Engineer: What surface does the binder cover?

Analyst: A mostly helical patch on an HTH hxlR-type domain-containing protein, where hydrophobic side chains lie among lysines and glutamines. The structures and effects on binding all come from computation, with nothing measured.

Engineer: The target sequence is: METTQSTSPQVLSVADCPHRLLLDQIVDKWSVLIMAVLCQQPTRFNAIKRQLEGVTQKALTQSLRRLQRNGIVERKVLDTSPVAVEYSITALGKTLKEPFQAIYAWTLDYLPEVERARAKFDQCQQEKEE

The starting minibinder, 75 residues long, is: SPAAAALRAARRARLRSRIRALARFIREYIGPGDDGEEAEEGESPELAERKRSTMASYMLEIMIDAFIFYDLLNQ

Folding the sequences together gives this model.
């Protein structure tokens, strides 16, 4: 008889998944586009908006604020005349490179196996319905 | 060198082109963002899944291109 005498399993609540909340704020459609623009160079708000054809000022402002709050993007006031503001990707933001590369590589390498598993599942489900 | 500068310009142009393509896709098929006025009405499950799959593919490809370009600038 093998009994694991550990502490009780952690009881999950609605707020127990902070990873999910962070991913939701980073993997937003405008946030990804903003990061892509800023990888090119530090960029002012209106120049970002022009590159993201169709984004509203409200949506862009909200996405930049989320990225800044999460440390992915920084807002910098420049020593120019007149004063200018630029956004840039941070060192923390750059750490997203490897996760995105890993997911993409996985899809390229394993799509045929996933398709085979899907086909097998679909065949089994169809046989059950007969 | 001129060859290195040409490579950086070509990769920047490719990244910019991909950014514009996804922005256009969002505008035409998803909606203008958090203002969210269109497209939530009566959408079929099949269309919704195609939109999510297309969005995920664009996002992955764009982020890979963006970080490759970023690393090229920091060599």
């Amino acid at each position: 008889m093998e009994t694991t005498q550990s502490t009780s399993p952690q009881v999950l609540s609605v707020a127990d998944c902070p990873h999910r909340l962070l991913l939701d704020q980073i993997v937003d459609k405008w946030s990804v586009l903003i990061m892509a623009v800023l990888c090119q160079q530090p960029t002012r708000f209106n120049a970002i908006k022009r590159q993201l054809e169709g984004v509203t000022q409200k949506a862009l402002t909200q996405s930049l604020r989320r990225l800044q709050r999460n440390g992915i993007v920084e807002r910098k006031v420049l020593d120019t005349s007149p004063v200018a503001v630029e956004y840039s990707i941070t060192a923390l933001g750059k750490t997203l490179k490897e996760p995105f590369q890993a997911i993409y590589a996985w899809t390229l390498d394993y799509l045929p196996e996933v398709e085979r598993a899907r086909a097998k599942f679909d065949q089994c489900q169809q046989e059950k319905e007969e | 060198s001129p060859a290195a500068a040409a490579l950086r310009a070509a990769r920047r142009a490719r990244l910019r082109s991909r950014i514009r393509a996804l922005a256009r896709f969002i505008r035409e098929y998803i909606g203008p963002g958090d203002d969210g006025e269109e497209a939530e009405e009566g959408e079929s499950p099949e269309l919704a899944e195609r939109k999510r799959s297309t969005m995920a593919s664009y996002m992955l490809e764009i982020m890979i291109d963006a970080f490759i370009f970023y690393d090229l600038l920091n060599q």

The first design combines L15V in helix 1 with P32M in the loop. What happens?

Analyst: Predicted affinity falls. Originally, binder Leu15 rests against target Gln40, while binder Pro32 grazes the target around Gly54 and Thr56. The variant cannot be placed reliably, so its contacts are unknown and neither swap can be singled out. The start remains our baseline, the design to beat.

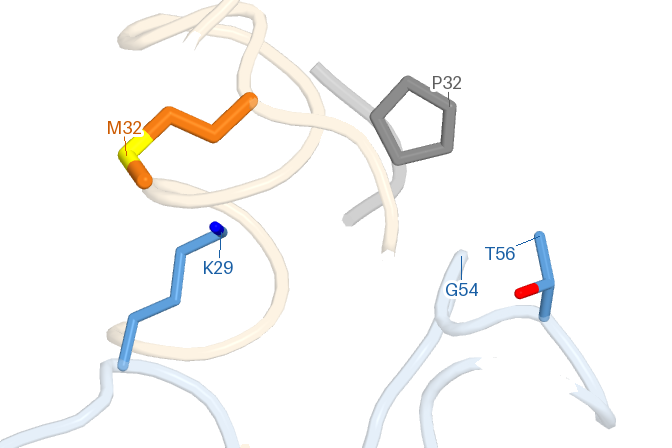
P32M laid onto the earlier pose near target Lys29, Gly54 and Thr56, with the old side chain gray, the new one orange and target residues blue. Only one of the repeated predictions is pictured each time, with dashes for its possible hydrogen bonds; a bond that most other predictions lack is treated as absent in the text.

Engineer: What about A23L in helix 1 with E61D in helix 2?

Analyst: The pair is predicted to weaken binding and is dropped. In the baseline, binder Ala23 meets target Leu52, and binder Glu61 skims target Tyr104. Again the variant has no dependable pose to explain the loss.

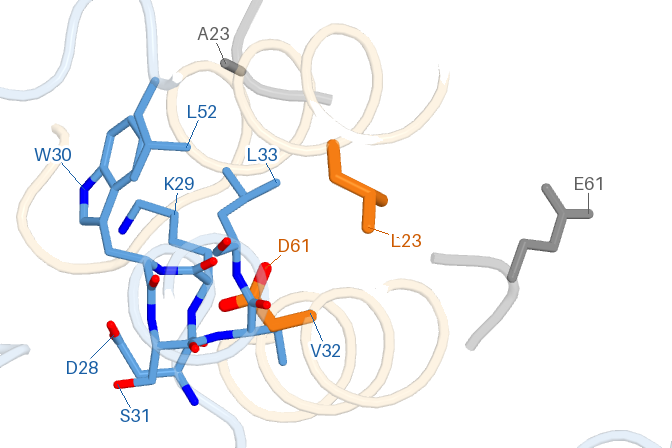
A23L and E61D laid onto the earlier pose, with target residues including Trp30, Leu33 and Leu52.

Engineer: And R16N in helix 1 with I64V in helix 2?

Analyst: Predicted affinity rises. Binder Arg16 only brushes target Gln40 and Gln51, whereas the shorter Asn16 hydrogen-bonds to Gln40. Binder Val64 keeps isoleucine's contact with target Tyr104 and trades Gln101 for the hydrophobic Phe100. Binder Arg12 also settles against Gln40. Either swap could be responsible, and both enter the baseline.

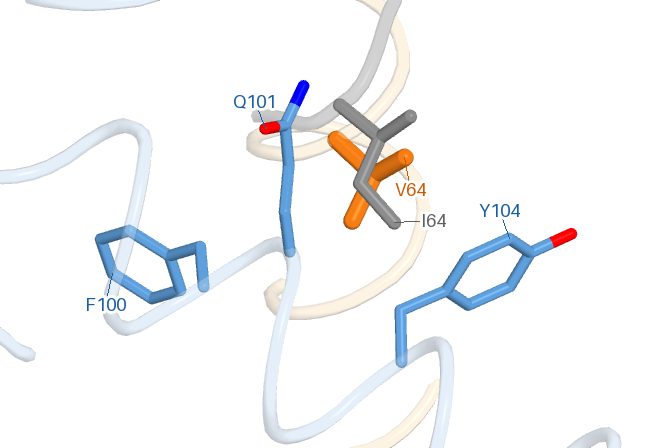
I64V beside target Phe100, Gln101 and Tyr104.

Engineer: How do I68H and F69L fare, both in helix 2?

Analyst: They are predicted to stabilize the complex, and both carry forward. Binder Ile68 grazes target Gln101, while His68 has no lasting partner. Binder Leu69 lies against target Gln40, as phenylalanine does. Less hydrophobic bulk may suit these polar neighbours, but the contacts don't explain the gain.

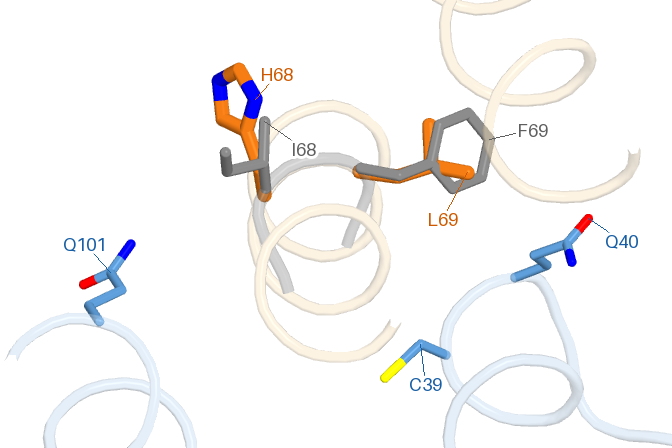
F69L and I68H with target Cys39, Gln40 and Gln101.

Engineer: In the same helix, what do E61Y and V64F do?

Analyst: Predicted affinity falls, so the baseline stands. Binder Tyr61 reaches target Tyr104, where glutamate has no steady contact, and binder Phe64 touches Gln101 as well as valine's partner Tyr104. Two added rings may crowd that tyrosine, so extra contact need not mean a better fit.

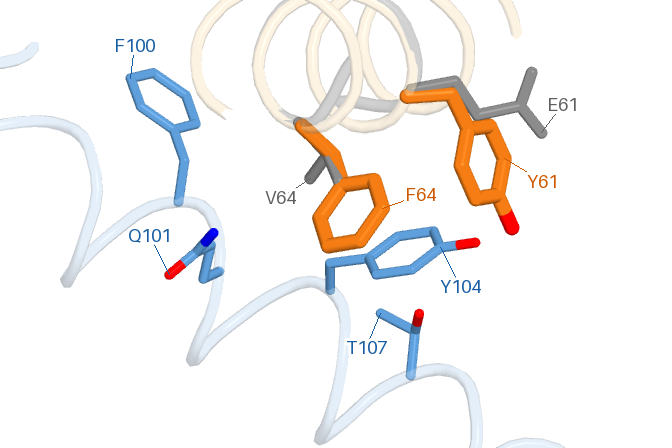
V64F and E61Y with target Phe100, Gln101, Tyr104 and Thr107.

Engineer: And Y70R, further along?

Analyst: It is predicted to destabilize the complex. Binder Tyr70 lies against target Cys39 and Lys94 and hydrogen-bonds to the lysine. Arginine keeps both neighbours but loses that bond and brings positive charge close to Lys94, a likely repulsion. Tyrosine stays.

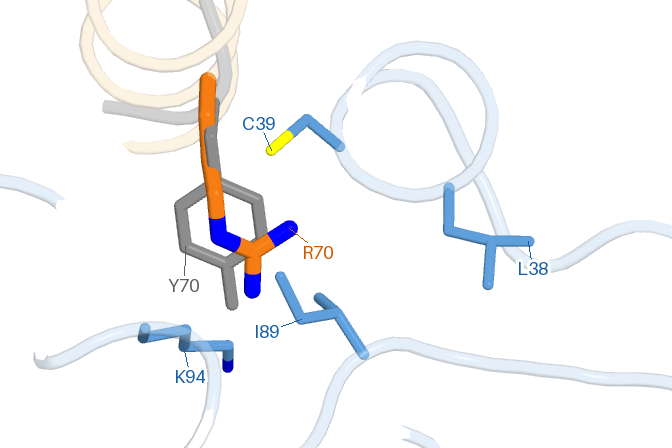
Y70R among target Leu38, Cys39, Ile89 and Lys94.

Engineer: What comes of I26D in helix 1 with L60M in helix 2?

Analyst: Predicted affinity is about the same, and neither is kept. Binder Ile26 touches target Lys29 and Trp30; aspartate gives up Trp30 but forms a salt bridge with Lys29. Binder Met60 adds target Phe100 to leucine's partners, Ile103 and Tyr104. The swaps may each be neutral, or they may cancel.

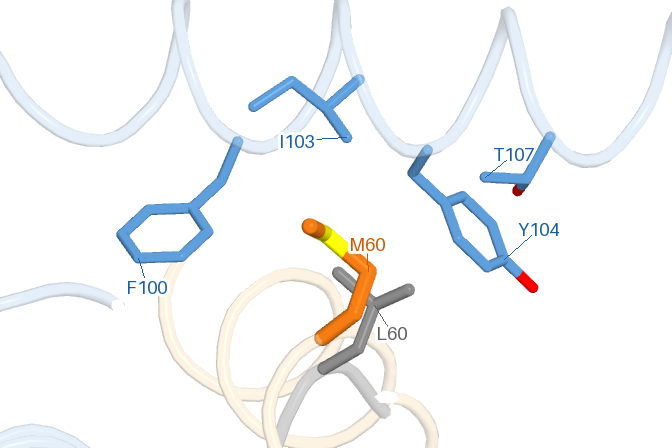
L60M with target Phe100, Ile103, Tyr104 and Thr107.

Engineer: What does E61A do?

Analyst: It leaves predicted affinity essentially unchanged. Neither glutamate nor alanine holds a target contact here. The binder's loop gains backbone hydrogen bonds to target Lys29 and Trp30, without evident benefit, and the baseline stays.

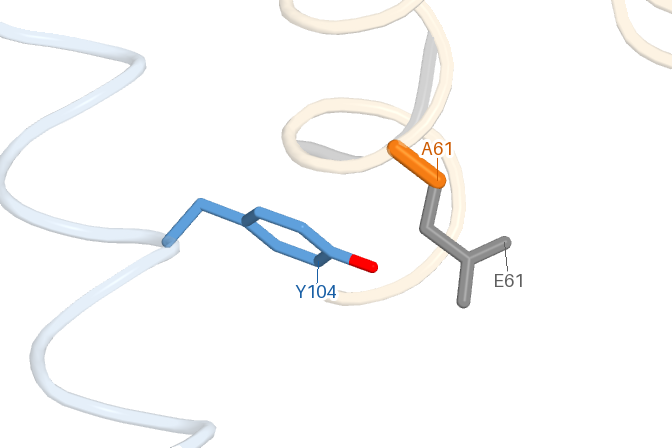
E61A near target Tyr104.

Engineer: And E61L?

Analyst: Predicted affinity holds level. Leucine just grazes target Tyr104, probably burying too little surface to improve on the unengaged glutamate. Binder Glu61 remains.

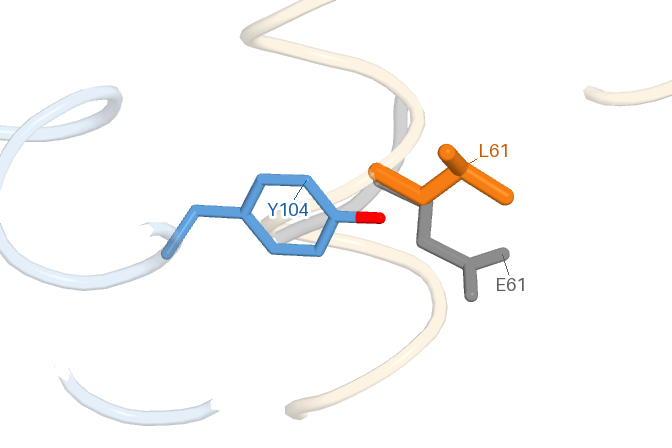
E61L near target Tyr104.

Engineer: How about L73K, near the end of helix 2?

Analyst: Predicted affinity falls sharply. Binder Leu73 rests on target Gln40. Lysine instead hydrogen-bonds to that residue's backbone, and binder Leu69 loses its own contact with Gln40. The leucines seem to provide a snug cover that a flexible, charged side chain cannot replace. Leu73 stays.

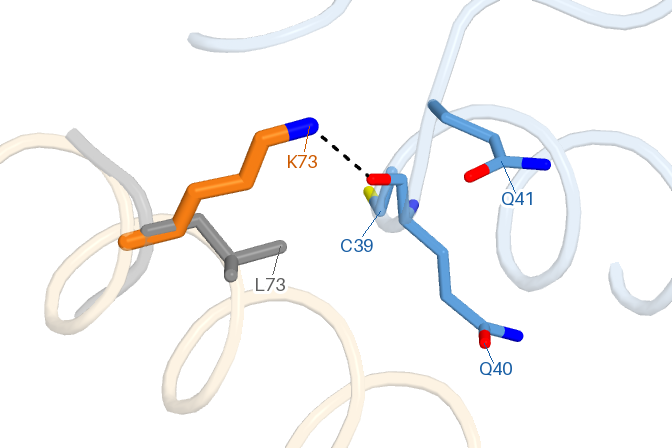
L73K with target Cys39, Gln40 and Gln41.

Engineer: What happens with F67E, also in helix 2?

Analyst: It is predicted to weaken binding greatly and is discarded. Binder Phe67 sits among target Cys39, Ile89, Lys94, Leu96 and Lys97. The variant's placement is uncertain, but glutamate is plausibly a poor match despite the lysines, whose long hydrocarbon stems can help line a nonpolar pocket.

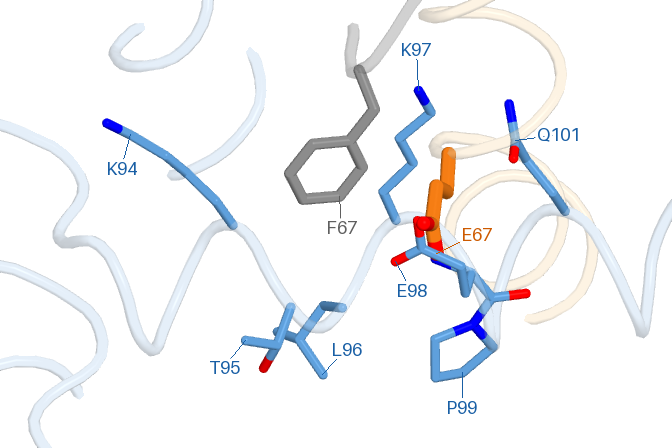
F67E laid onto the earlier pose, with target residues including Lys94, Leu96 and Lys97.

Engineer: And A23L by itself?

Analyst: It is predicted to strengthen binding greatly, and it joins the baseline. Binder Leu23 keeps alanine's contact with target Leu52 and extends to Trp30, probably filling hydrophobic space that a methyl group leaves empty. The gain comes despite losses elsewhere, including the hydrogen bond from binder Tyr70 to target Lys94.

This casts suspicion on E61D in the earlier pairing. However, binder position 61 tolerates alanine and leucine, and the baseline has changed since, so the cause of that loss remains open.

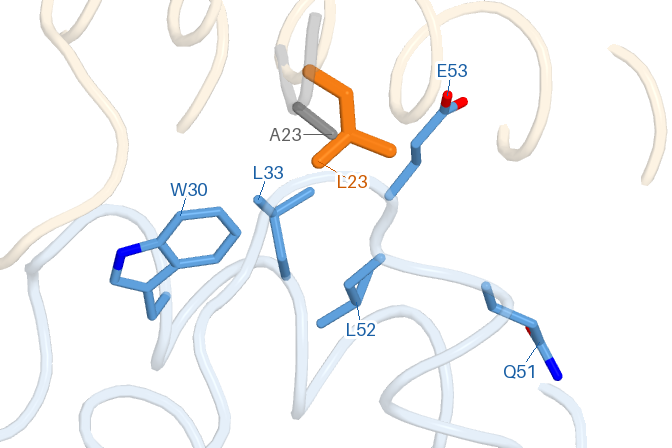
A23L among target Trp30, Leu33, Gln51, Leu52 and Glu53.

Engineer: What about L22F in helix 1 with G33W in the loop?

Analyst: Predicted affinity hardly moves, so neither is adopted. Binder Phe22 retains leucine's contact with target Leu33 and adds Lys29. Binder Gly33 makes backbone hydrogen bonds to target Lys29 and Trp30, while tryptophan there finds no steady partner. A gain may be offsetting a loss.

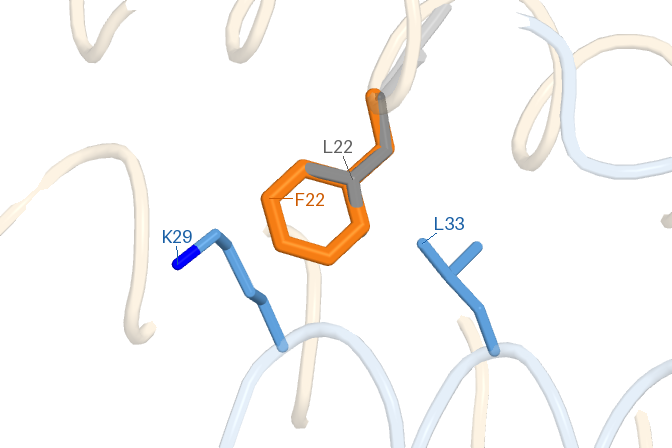
L22F beside target Lys29 and Leu33.

Engineer: And P32D, in that loop?

Analyst: It is predicted neither to stabilize nor to destabilize the complex appreciably. Binder Pro32 only skims target Gly54 and Thr56, and aspartate makes no lasting contact, so there seems little to lose. Proline stays.

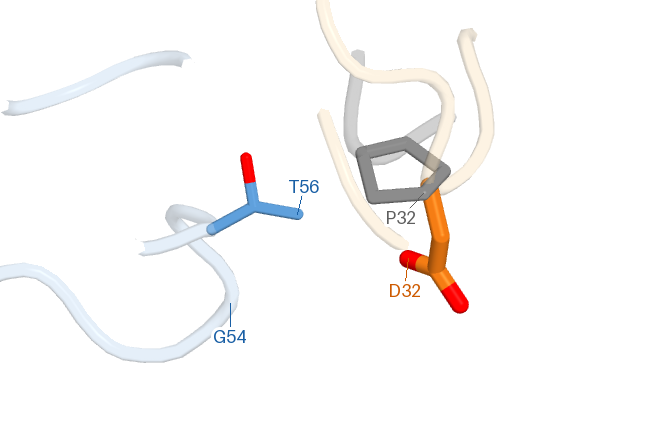
P32D near target Gly54 and Thr56.

Engineer: How does I30T in helix 1 do?

Analyst: Predicted affinity is much the same, and the baseline holds. Isoleucine and threonine both just brush target Lys29, which suggests that this binder position is peripheral and accepts a polar group.

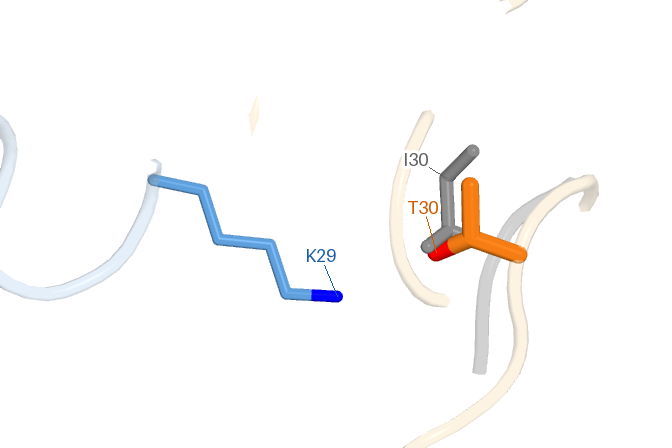
I30T beside target Lys29.

Engineer: And I30M together with F67N?

Analyst: That design is predicted to destabilize the complex severely and is set aside. Binder Met30 grazes target Lys29, just as isoleucine does. Binder Asn67 keeps only target Lys97, losing the ring's contacts with Cys39, Gly93, Lys94 and Leu96. F67N is not isolated here, but those losses and the F67E result make it the likelier cause.

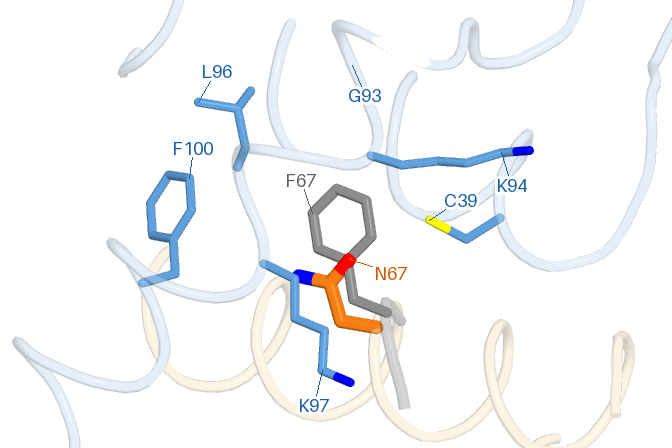
F67N with target Cys39, Gly93, Lys94, Leu96, Lys97 and Phe100.

Engineer: Which design is best overall?

Analyst: The one carrying R16N, A23L, I64V, I68H and F69L, with predicted affinity far above the start. Its sequence is: SPAAAALRAARRARLNSRIRALLRFIREYIGPGDDGEEAEEGESPELAERKRSTMASYMLEIMVDAFHLYDLLNQ

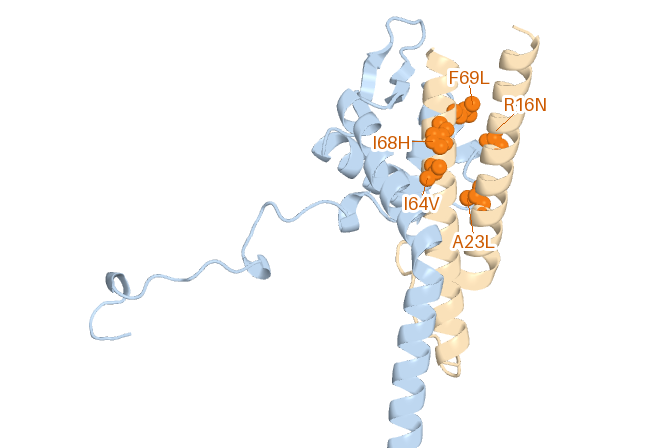
The whole final complex, with the target pale blue, the binder pale orange and side chains that differ from the start as orange spheres.

Engineer: So what does this target want from a binder?

Analyst: The predictions favor well-fitted hydrophobic side chains on both helices. The clearest cases are binder Leu23 against target Trp30 and Leu52, binder Phe67 between target Cys39 and Leu96, and binder Leu73 over target Gln40. Binder Leu60, Met63 and Val64 cover the area around target Phe100, though their separate contributions are untested.

Among polar contacts, they favor binder Tyr70 over arginine beside target Lys94. The best design also has binder Asn16 hydrogen-bonded to target Gln40 and binder Asp71 paired with target Lys94 and Lys97, neither examined alone. Binder positions 30, 32 and 61 show no gain from the swaps tried.

The things to avoid are a polar or charged replacement for binder Phe67, positive charge at 70 or 73, and aromatic rings at 61 and 64 together.